User: The target is adenosylcobinamide-phosphate guanylyltransferase from Halobacillus.

Target sequence: MEFVTGGAYNGKGKWVEEEWIDRHQEYTWINVKTQEAVLPDTNQLVLENIEFISKETEEGWAWLEPFITWENQHPQRRLLLIGTDMTKGMVPLEKSDRIWRDRTGFLYQMVMEEAEHAYVVWFGIAEQLK

Starting minibinder: SVPTFEELVDRFDYLVALIQNPGSTRAELQAAFDRVMAGIDLAQAVPGYPHARKVAGMRENAEEMKAEHIDN

Folding the sequences together gives this model.
Amino acid sequence: MEFVTGGAYNGKGKWVEEEWIDRHQEYTWINVKTQEAVLPDTNQLVLENIEFISKETEEGWAWLEPFITWENQHPQRRLLLIGTDMTKGMVPLEKSDRIWRDRTGFLYQMVMEEAEHAYVVWFGIAEQLK
Amino acid sequence: SVPTFEELVDRFDYLVALIQNPGSTRAELQAAFDRVMAGIDLAQAVPGYPHARKVAGMRENAEEMKAEHIDN
Repeated sequence: MEFVTGGAYNGKGKWVEEEWIDRHQEYTWINVKTQEAVLPDTNQLVLENIEFISKETEEGWAWLEPFITWENQHPQRRLLLIGTDMTKGMVPLEKSDRIWRDRTGFLYQMVMEEAEHAYVVWFGIAEQLK
Repeated sequence: SVPTFEELVDRFDYLVALIQNPGSTRAELQAAFDRVMAGIDLAQAVPGYPHARKVAGMRENAEEMKAEHIDN
């Protein structure tokens, strides 16, 4: 699995569309914030806004496990996770937003540990972290 | 004076924060956008300004934010 992070409006989605997607093959793009995530019938899956998993549950890795398993079942399958860096800017005033920020931090640690490659996109420029 | 790259980033992040706040007015968003663009204009006028590619990307992303959140 691969992971892309960076601040809001820094061009993560555009970079993934232009640089990660194999445009000769079909792909599935799911915005986790607004859509129900399902296993795709394509070989390329992008899950965008994965920080919103942590808004609803402490068990963000368990939520991701079916998609990780899906990728591991066939060598042609590619999973990309996009998550916004929530550590930039001011500490949230609301307790629920602080809980969300902390849960997301733990989720991203597990995602970073499992990722084969990871990138930060900063003003449209990707830097490979691993 | 010409802002540092770090000051440009701070201006951009402030605009992002205003966009993410439901209470922000169009006038507040426009003023924050204008402050970002004024800083970028000064920076891009300086030969050898650090992080020139990121400054160009910042301009591009700020203009997309304006089109999505200020002009609409």

Every structure and every effect on binding here is a computed prediction, not a measurement.

Binder G57, in helix 3, only grazes target F123. What's the predicted binding outcome of G57->I?

Expert: A reduction, so the starting sequence remains the working design. The isoleucine rests against target F123 and G124, but binder I19 loses its contact with target Y9. The added bulk may shift how the binder sits.

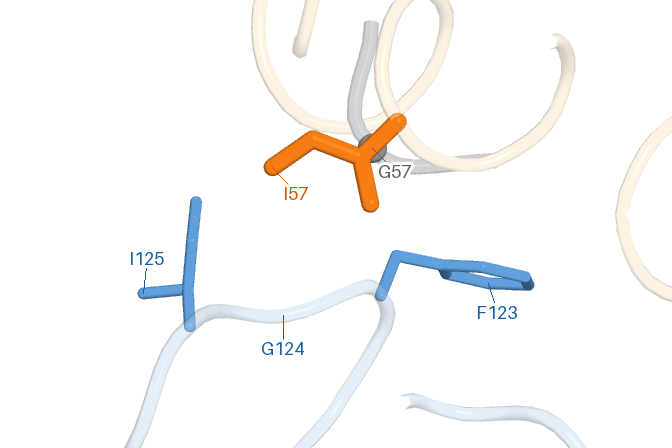
G57->I beside target F123, G124 and I125, with the old side chain gray, the new one orange and target residues blue. These views use one predicted model apiece and draw its polar contacts as dashes; the text counts only contacts that most of the models share.

User: Binder K54 lies against target W122, F123 and I125, binder M58 meets target F123, and binder E60 forms a salt bridge with target K14. Can K54->E/M58->I/E60->Y out-bind the working design?

Expert: No, it is predicted to fall far short. The binder cannot be placed reliably, so there are no new contacts to interpret, and no one substitution can be blamed.

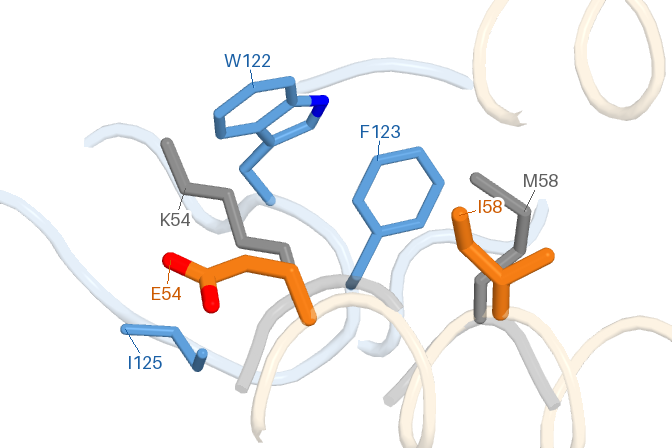
K54->E and M58->I with target W122, F123 and I125.

User: Binder F12 touches target Y9 and F123, while binder M58 and M65 touch target F123 and Y9, respectively. State how F12->H/M58->R/M65->V alters the interaction.

Expert: The predicted interaction is greatly diminished, and no dependable bound arrangement emerges. Together, two more polar side chains and a shorter one may cover these aromatic rings poorly.

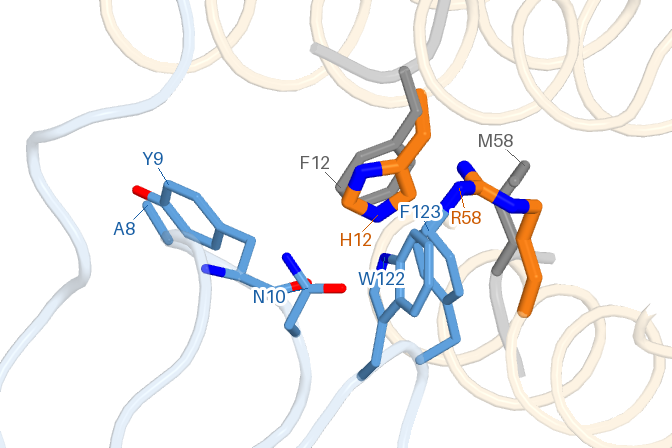
F12->H and M58->R near target Y9, W122 and F123.

User: Tell me whether M58->Q alone, at the binder's contact with target F123, loses or gains affinity.

Expert: It loses much of its predicted affinity. Glutamine still reaches target F123, but binder K54 no longer does. Since glutamine is close to methionine in size, its polar amide is the likely problem beside the ring.

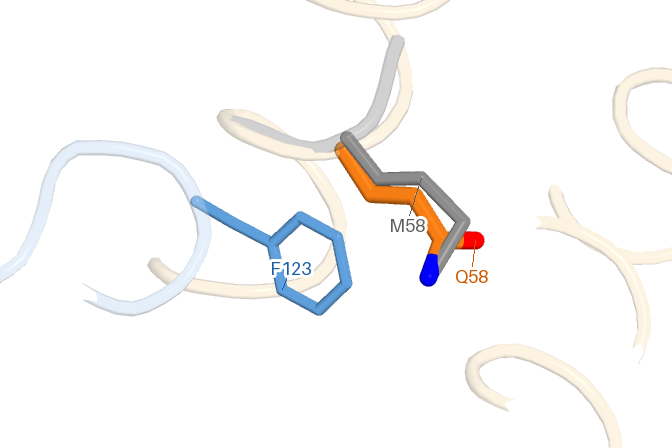
M58->Q next to target F123.

User: Binder V9 touches target W122 and F123, binder A17 has no steady partner, and binder H69 rests on target Y9 and hydrogen-bonds to it. What's the outcome of V9->S/A17->Q/H69->F?

Expert: A reduction in predicted binding. The serine only brushes target F123, the glutamine skims target G89, and the phenylalanine meets target Y9 without a hydrogen bond. Binder K54 also loses target F123. Both thinner packing and the missing bond could contribute.

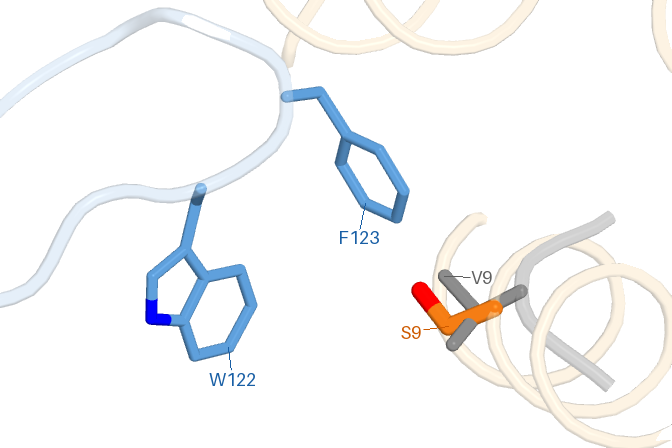
V9->S beside target W122 and F123.

User: Can K54->V, changing only the binder lysine that spans target W122, F123 and I125, out-bind the working design?

Expert: No, its computed binding falls far short, with no trustworthy placement on the target. Valine probably lacks the reach of lysine, and it also removes the charge.

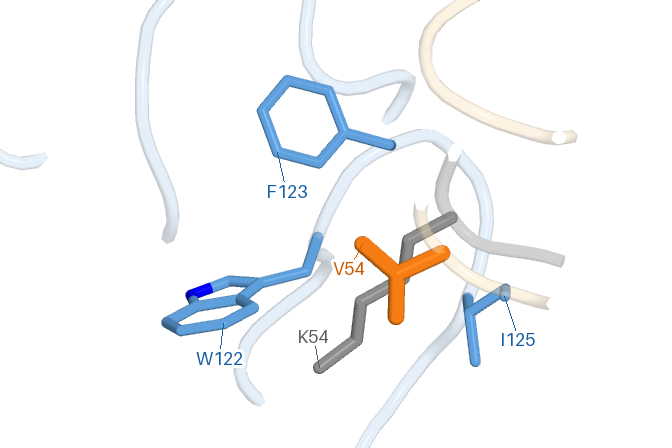
K54->V with target W122, F123 and I125.

User: Binder N61, in helix 3, hydrogen-bonds to the backbone of target Y9. State how N61->F alters the interaction.

Expert: The modelled interaction is enhanced, and this variant becomes the working design. The hydrogen bond is gone, but the ring nestles against target Y9, N10, G11, F123 and G124. Bridging both target loops with a broad nonpolar side chain appears to be worth more than that bond.

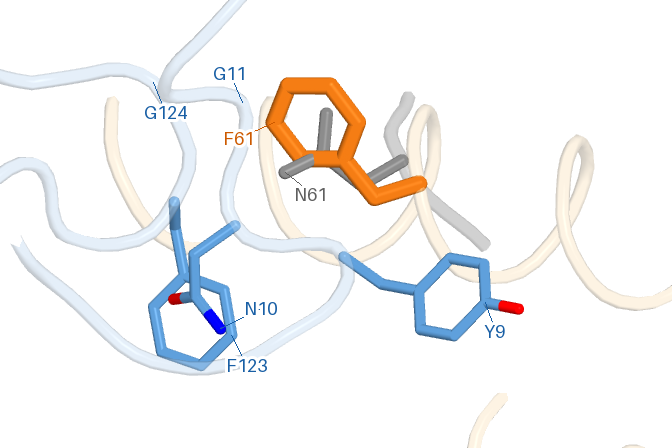
N61->F among target Y9, N10, G11, F123 and G124.

User: Binder R35, in helix 2, makes no lasting contact with the target. Does R35->Y lose or gain affinity?

Expert: Neither gain nor loss is predicted, so the arginine stays. Tyrosine finds no steady partner either, presumably because the position lies away from the interface.

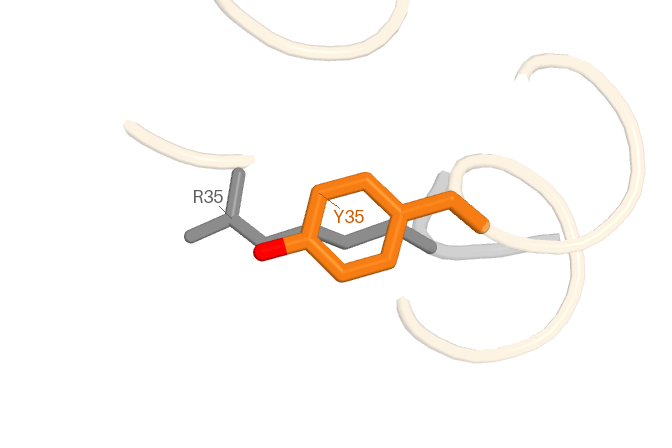
R35->Y, with no target residue near enough to draw.

User: In the working design, binder K54 touches target W122, F123 and I125 and also forms a salt bridge with target E127. What's the outcome of K54->I?

Expert: A large reduction in expected binding. Isoleucine keeps the nonpolar partners but cannot form the salt bridge. Binder F5 and V9 also lose target F123, and binder E60 loses its bridge to target K14. Lysine's length and charged tip may together help seat the binder.

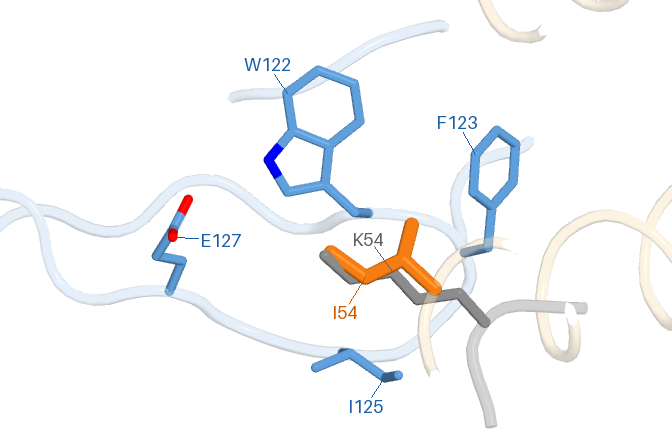
K54->I with target W122, F123, I125 and E127.

User: Can M58->Y, replacing the binder methionine against target F123, out-bind the working design?

Expert: No, it falls far short in the prediction, which yields no reliable complex. A rigid, bulky ring may not fit where flexible methionine does.

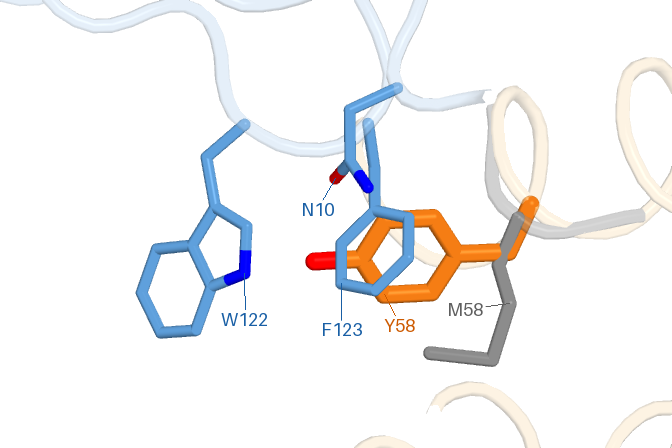
M58->Y laid onto the earlier design's pose, near target N10, W122 and F123.

User: Binder R53, in helix 3, leans on target I125. State how R53->L alters the interaction.

Expert: It leaves the predicted interaction essentially unaltered and is not kept. Leucine also touches target I125, suggesting that this contact needs no charge.

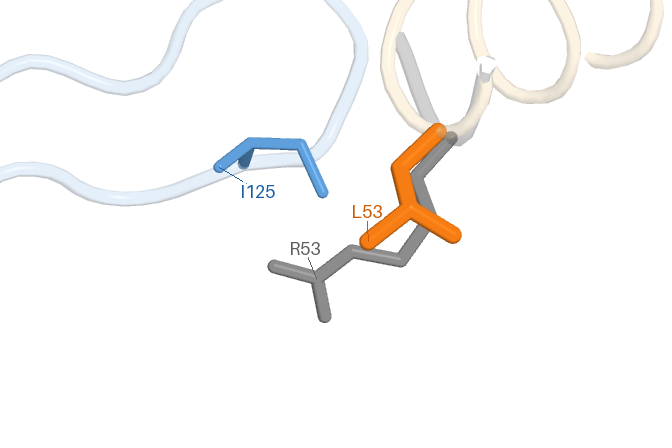
R53->L beside target I125.

User: Binder D13 grazes target K88. Binder K54 engages target W122, F123, I125 and E127, and binder H69 hydrogen-bonds to target Y9. Tell me whether D13->W/K54->F/H69->V loses or gains affinity.

Expert: It loses predicted affinity. Tryptophan reaches target G7, phenylalanine keeps the lysine's packing without its salt bridge, and valine scarcely meets target Y9. Binder F61 gains target K14, but binder F5 loses target W122 and F123, and binder F12 loses target Y9. Helix 1 seems to loosen, though the cause is not isolated.

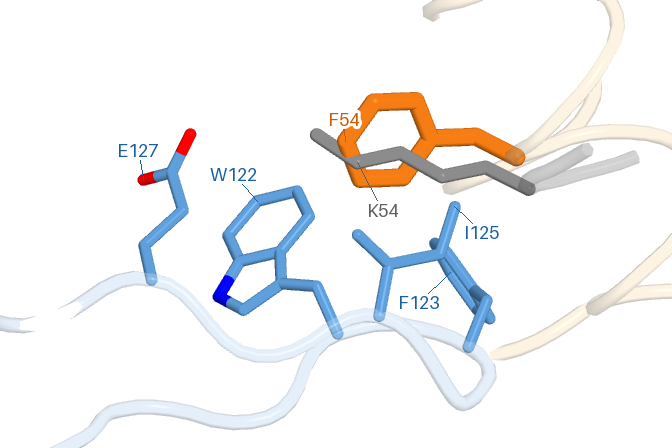
K54->F with target W122, F123, I125 and E127.

User: Binder F61 contacts target Y9, N10, G11, F123 and G124. What's the outcome of F61->R?

Expert: A reduction in computed binding. Of those partners, arginine keeps only N10 and F123, and it brings a positive charge close to target K14. Lost packing and repulsion probably both count against it.

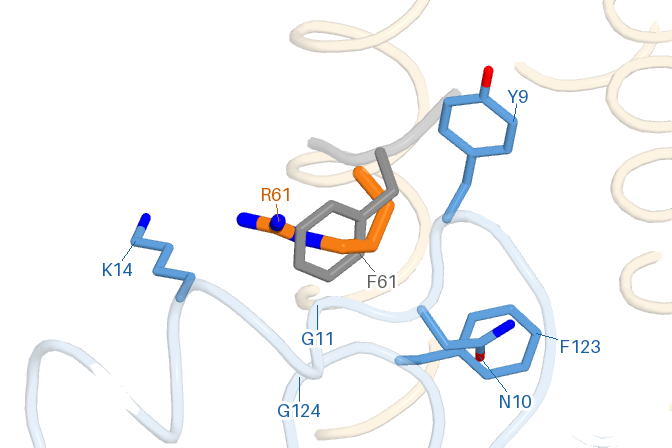
F61->R near target Y9, N10, K14 and F123.

User: Binder K54 pairs with target E127 beside W122, binder G57 skims target F123, and binder F61 spans both target loops. Can K54->M/G57->A/F61->D out-bind the working design?

Expert: No, it is expected to bind far more weakly, and its position on the target is uncertain. Removing both the lysine's charge and the bridging ring is a plausible cause, but the substitutions cannot be judged separately.

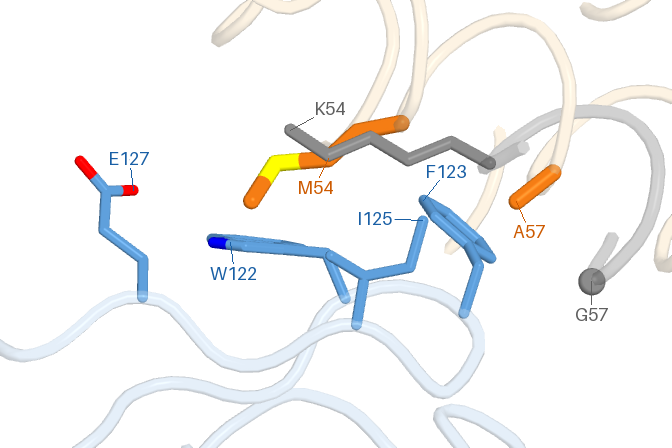
K54->M and G57->A with target W122, F123, I125 and E127.

User: Binder D13 brushes target K88, binder R53 meets target I125, and binder K54 contacts target W122, F123, I125 and E127. State how D13->I/R53->I/K54->G alters the interaction.

Expert: The modelled interaction is sharply diminished, leaving no credible bound structure. Losing the lysine side chain is a likely contributor, given the earlier single substitutions there, although the other changes may matter too.

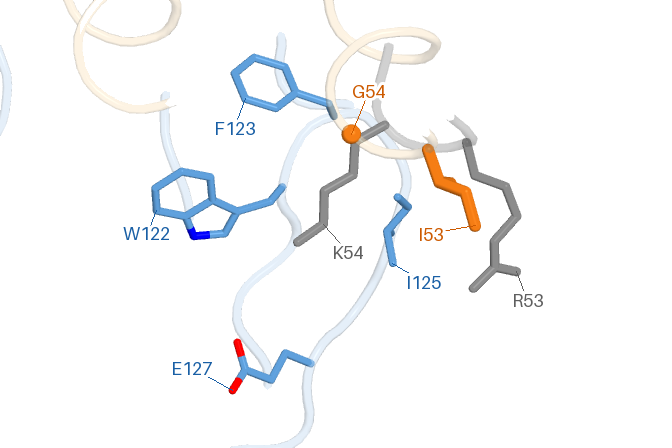
K54->G and R53->I with target W122, F123, I125 and E127.

User: Does R53->K, at the binder's contact with target I125, lose or gain affinity?

Expert: Neither, by prediction, so the working design stands. Lysine preserves the contact with target I125, as might be expected of another long, positive side chain.

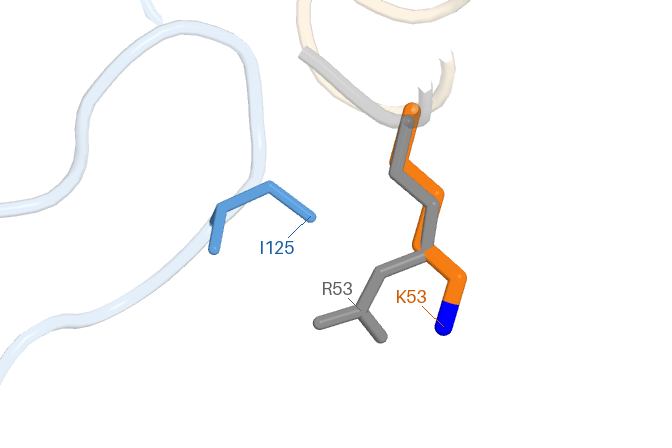
R53->K beside target I125.

User: What's the outcome of R53->E, which reverses the binder's charge next to target I125?

Expert: No meaningful shift in predicted binding, and the arginine is retained. Glutamate also lies against target I125. The contact probably relies on side-chain carbons, which positive, neutral and negative residues can all supply.

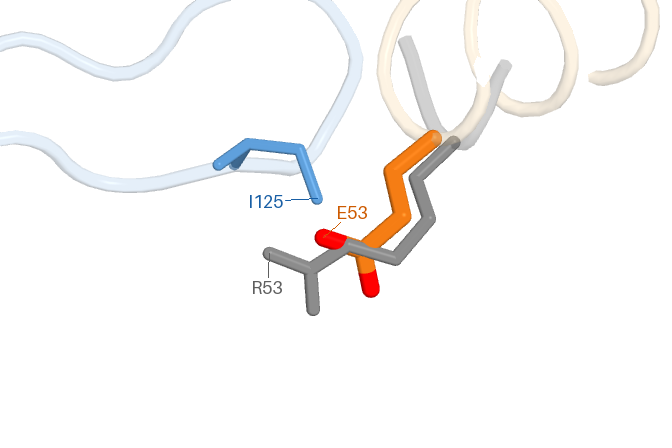
R53->E beside target I125.

User: Binder F12 touches target Y9 and F123, binder Q20 grazes target A8, and binder M65 rests on target Y9. Can F12->Y/Q20->L/M65->L out-bind the working design?

Expert: Yes, it is predicted to, and it becomes the new working design. Binder Y12 hydrogen-bonds to the backbone of target Y9 while staying against target F123, and both leucines contact target Y9. Binder F5 loses target F123, and binder K54 loses target F123 and I125. The new bond and the nonpolar cover around target Y9 may outweigh those losses, but no single substitution can take the credit.

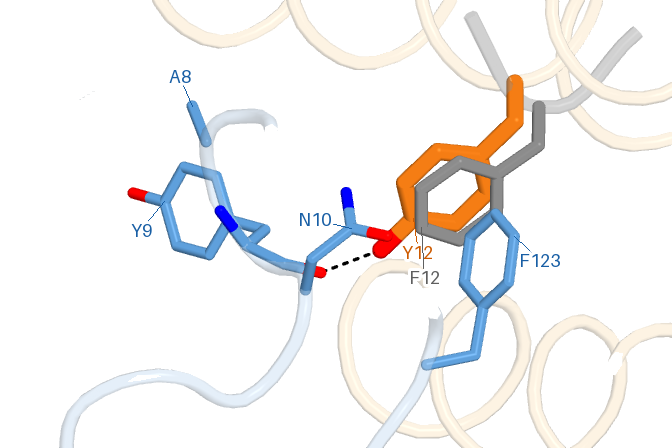
F12->Y with target A8, Y9, N10 and F123.

User: Binder V9 meets target W122 and F123, binder R53 meets target I125, and binder M58 meets target F123. State how V9->T/R53->H/M58->R alters the interaction.

Expert: The predicted interaction is greatly diminished, and the variant is not kept. No dependable placement emerges. More polar side chains beside target F123 may be responsible, which would fit M58->Q, but this combination cannot establish that.

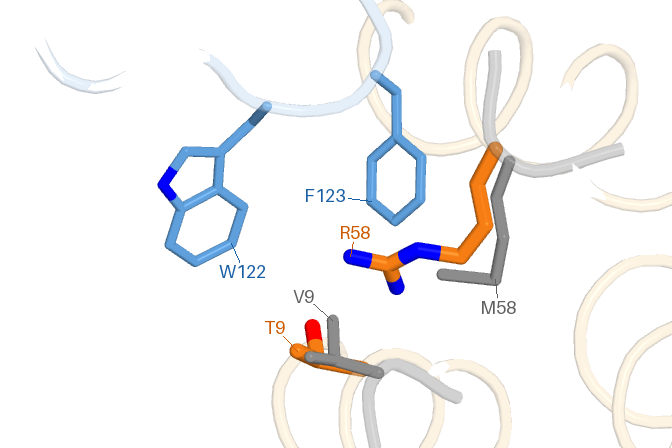
V9->T and M58->R with target W122 and F123.

User: Which design comes out best, and what does this target want from a binder?

Expert: The best carries F12->Y/Q20->L/N61->F/M65->L. It is predicted to bind far better than the start, with a confidently modelled interface.

Final sequence: SVPTFEELVDRYDYLVALILNPGSTRAELQAAFDRVMAGIDLAQAVPGYPHARKVAGMREFAEELKAEHIDN

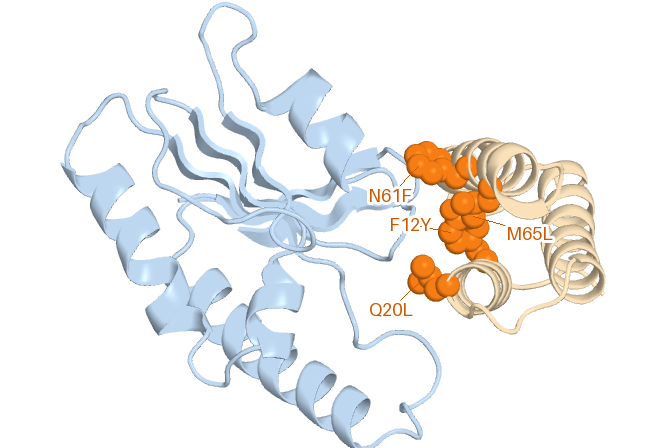
The final complex, with the target pale blue, the binder pale orange and side chains that differ from the start as orange spheres.

The predictions favor a largely nonpolar face on binder helices 1 and 3 that covers target Y9, W122 and F123. Binder V16, L20 and L65 surround target Y9, binder F5 and V9 meet target W122, and binder V9, Y12 and M58 meet target F123. Tyrosine at binder position 12 adds a hydrogen bond to the target backbone, though its benefit is seen only together with the two leucines.

The clearest predicted preferences are in binder helix 3: phenylalanine at 61 to bridge the target loops, flexible nonpolar methionine at 58, and lysine at 54 to lie along target W122 and pair with target E127. Binder position 53 tolerates leucine or either charge, and tyrosine at 35 makes little difference.

In the binder, the predictions argue against replacing K54, putting polar or bulky residues at 58, placing a charge at 61, or enlarging G57 to isoleucine.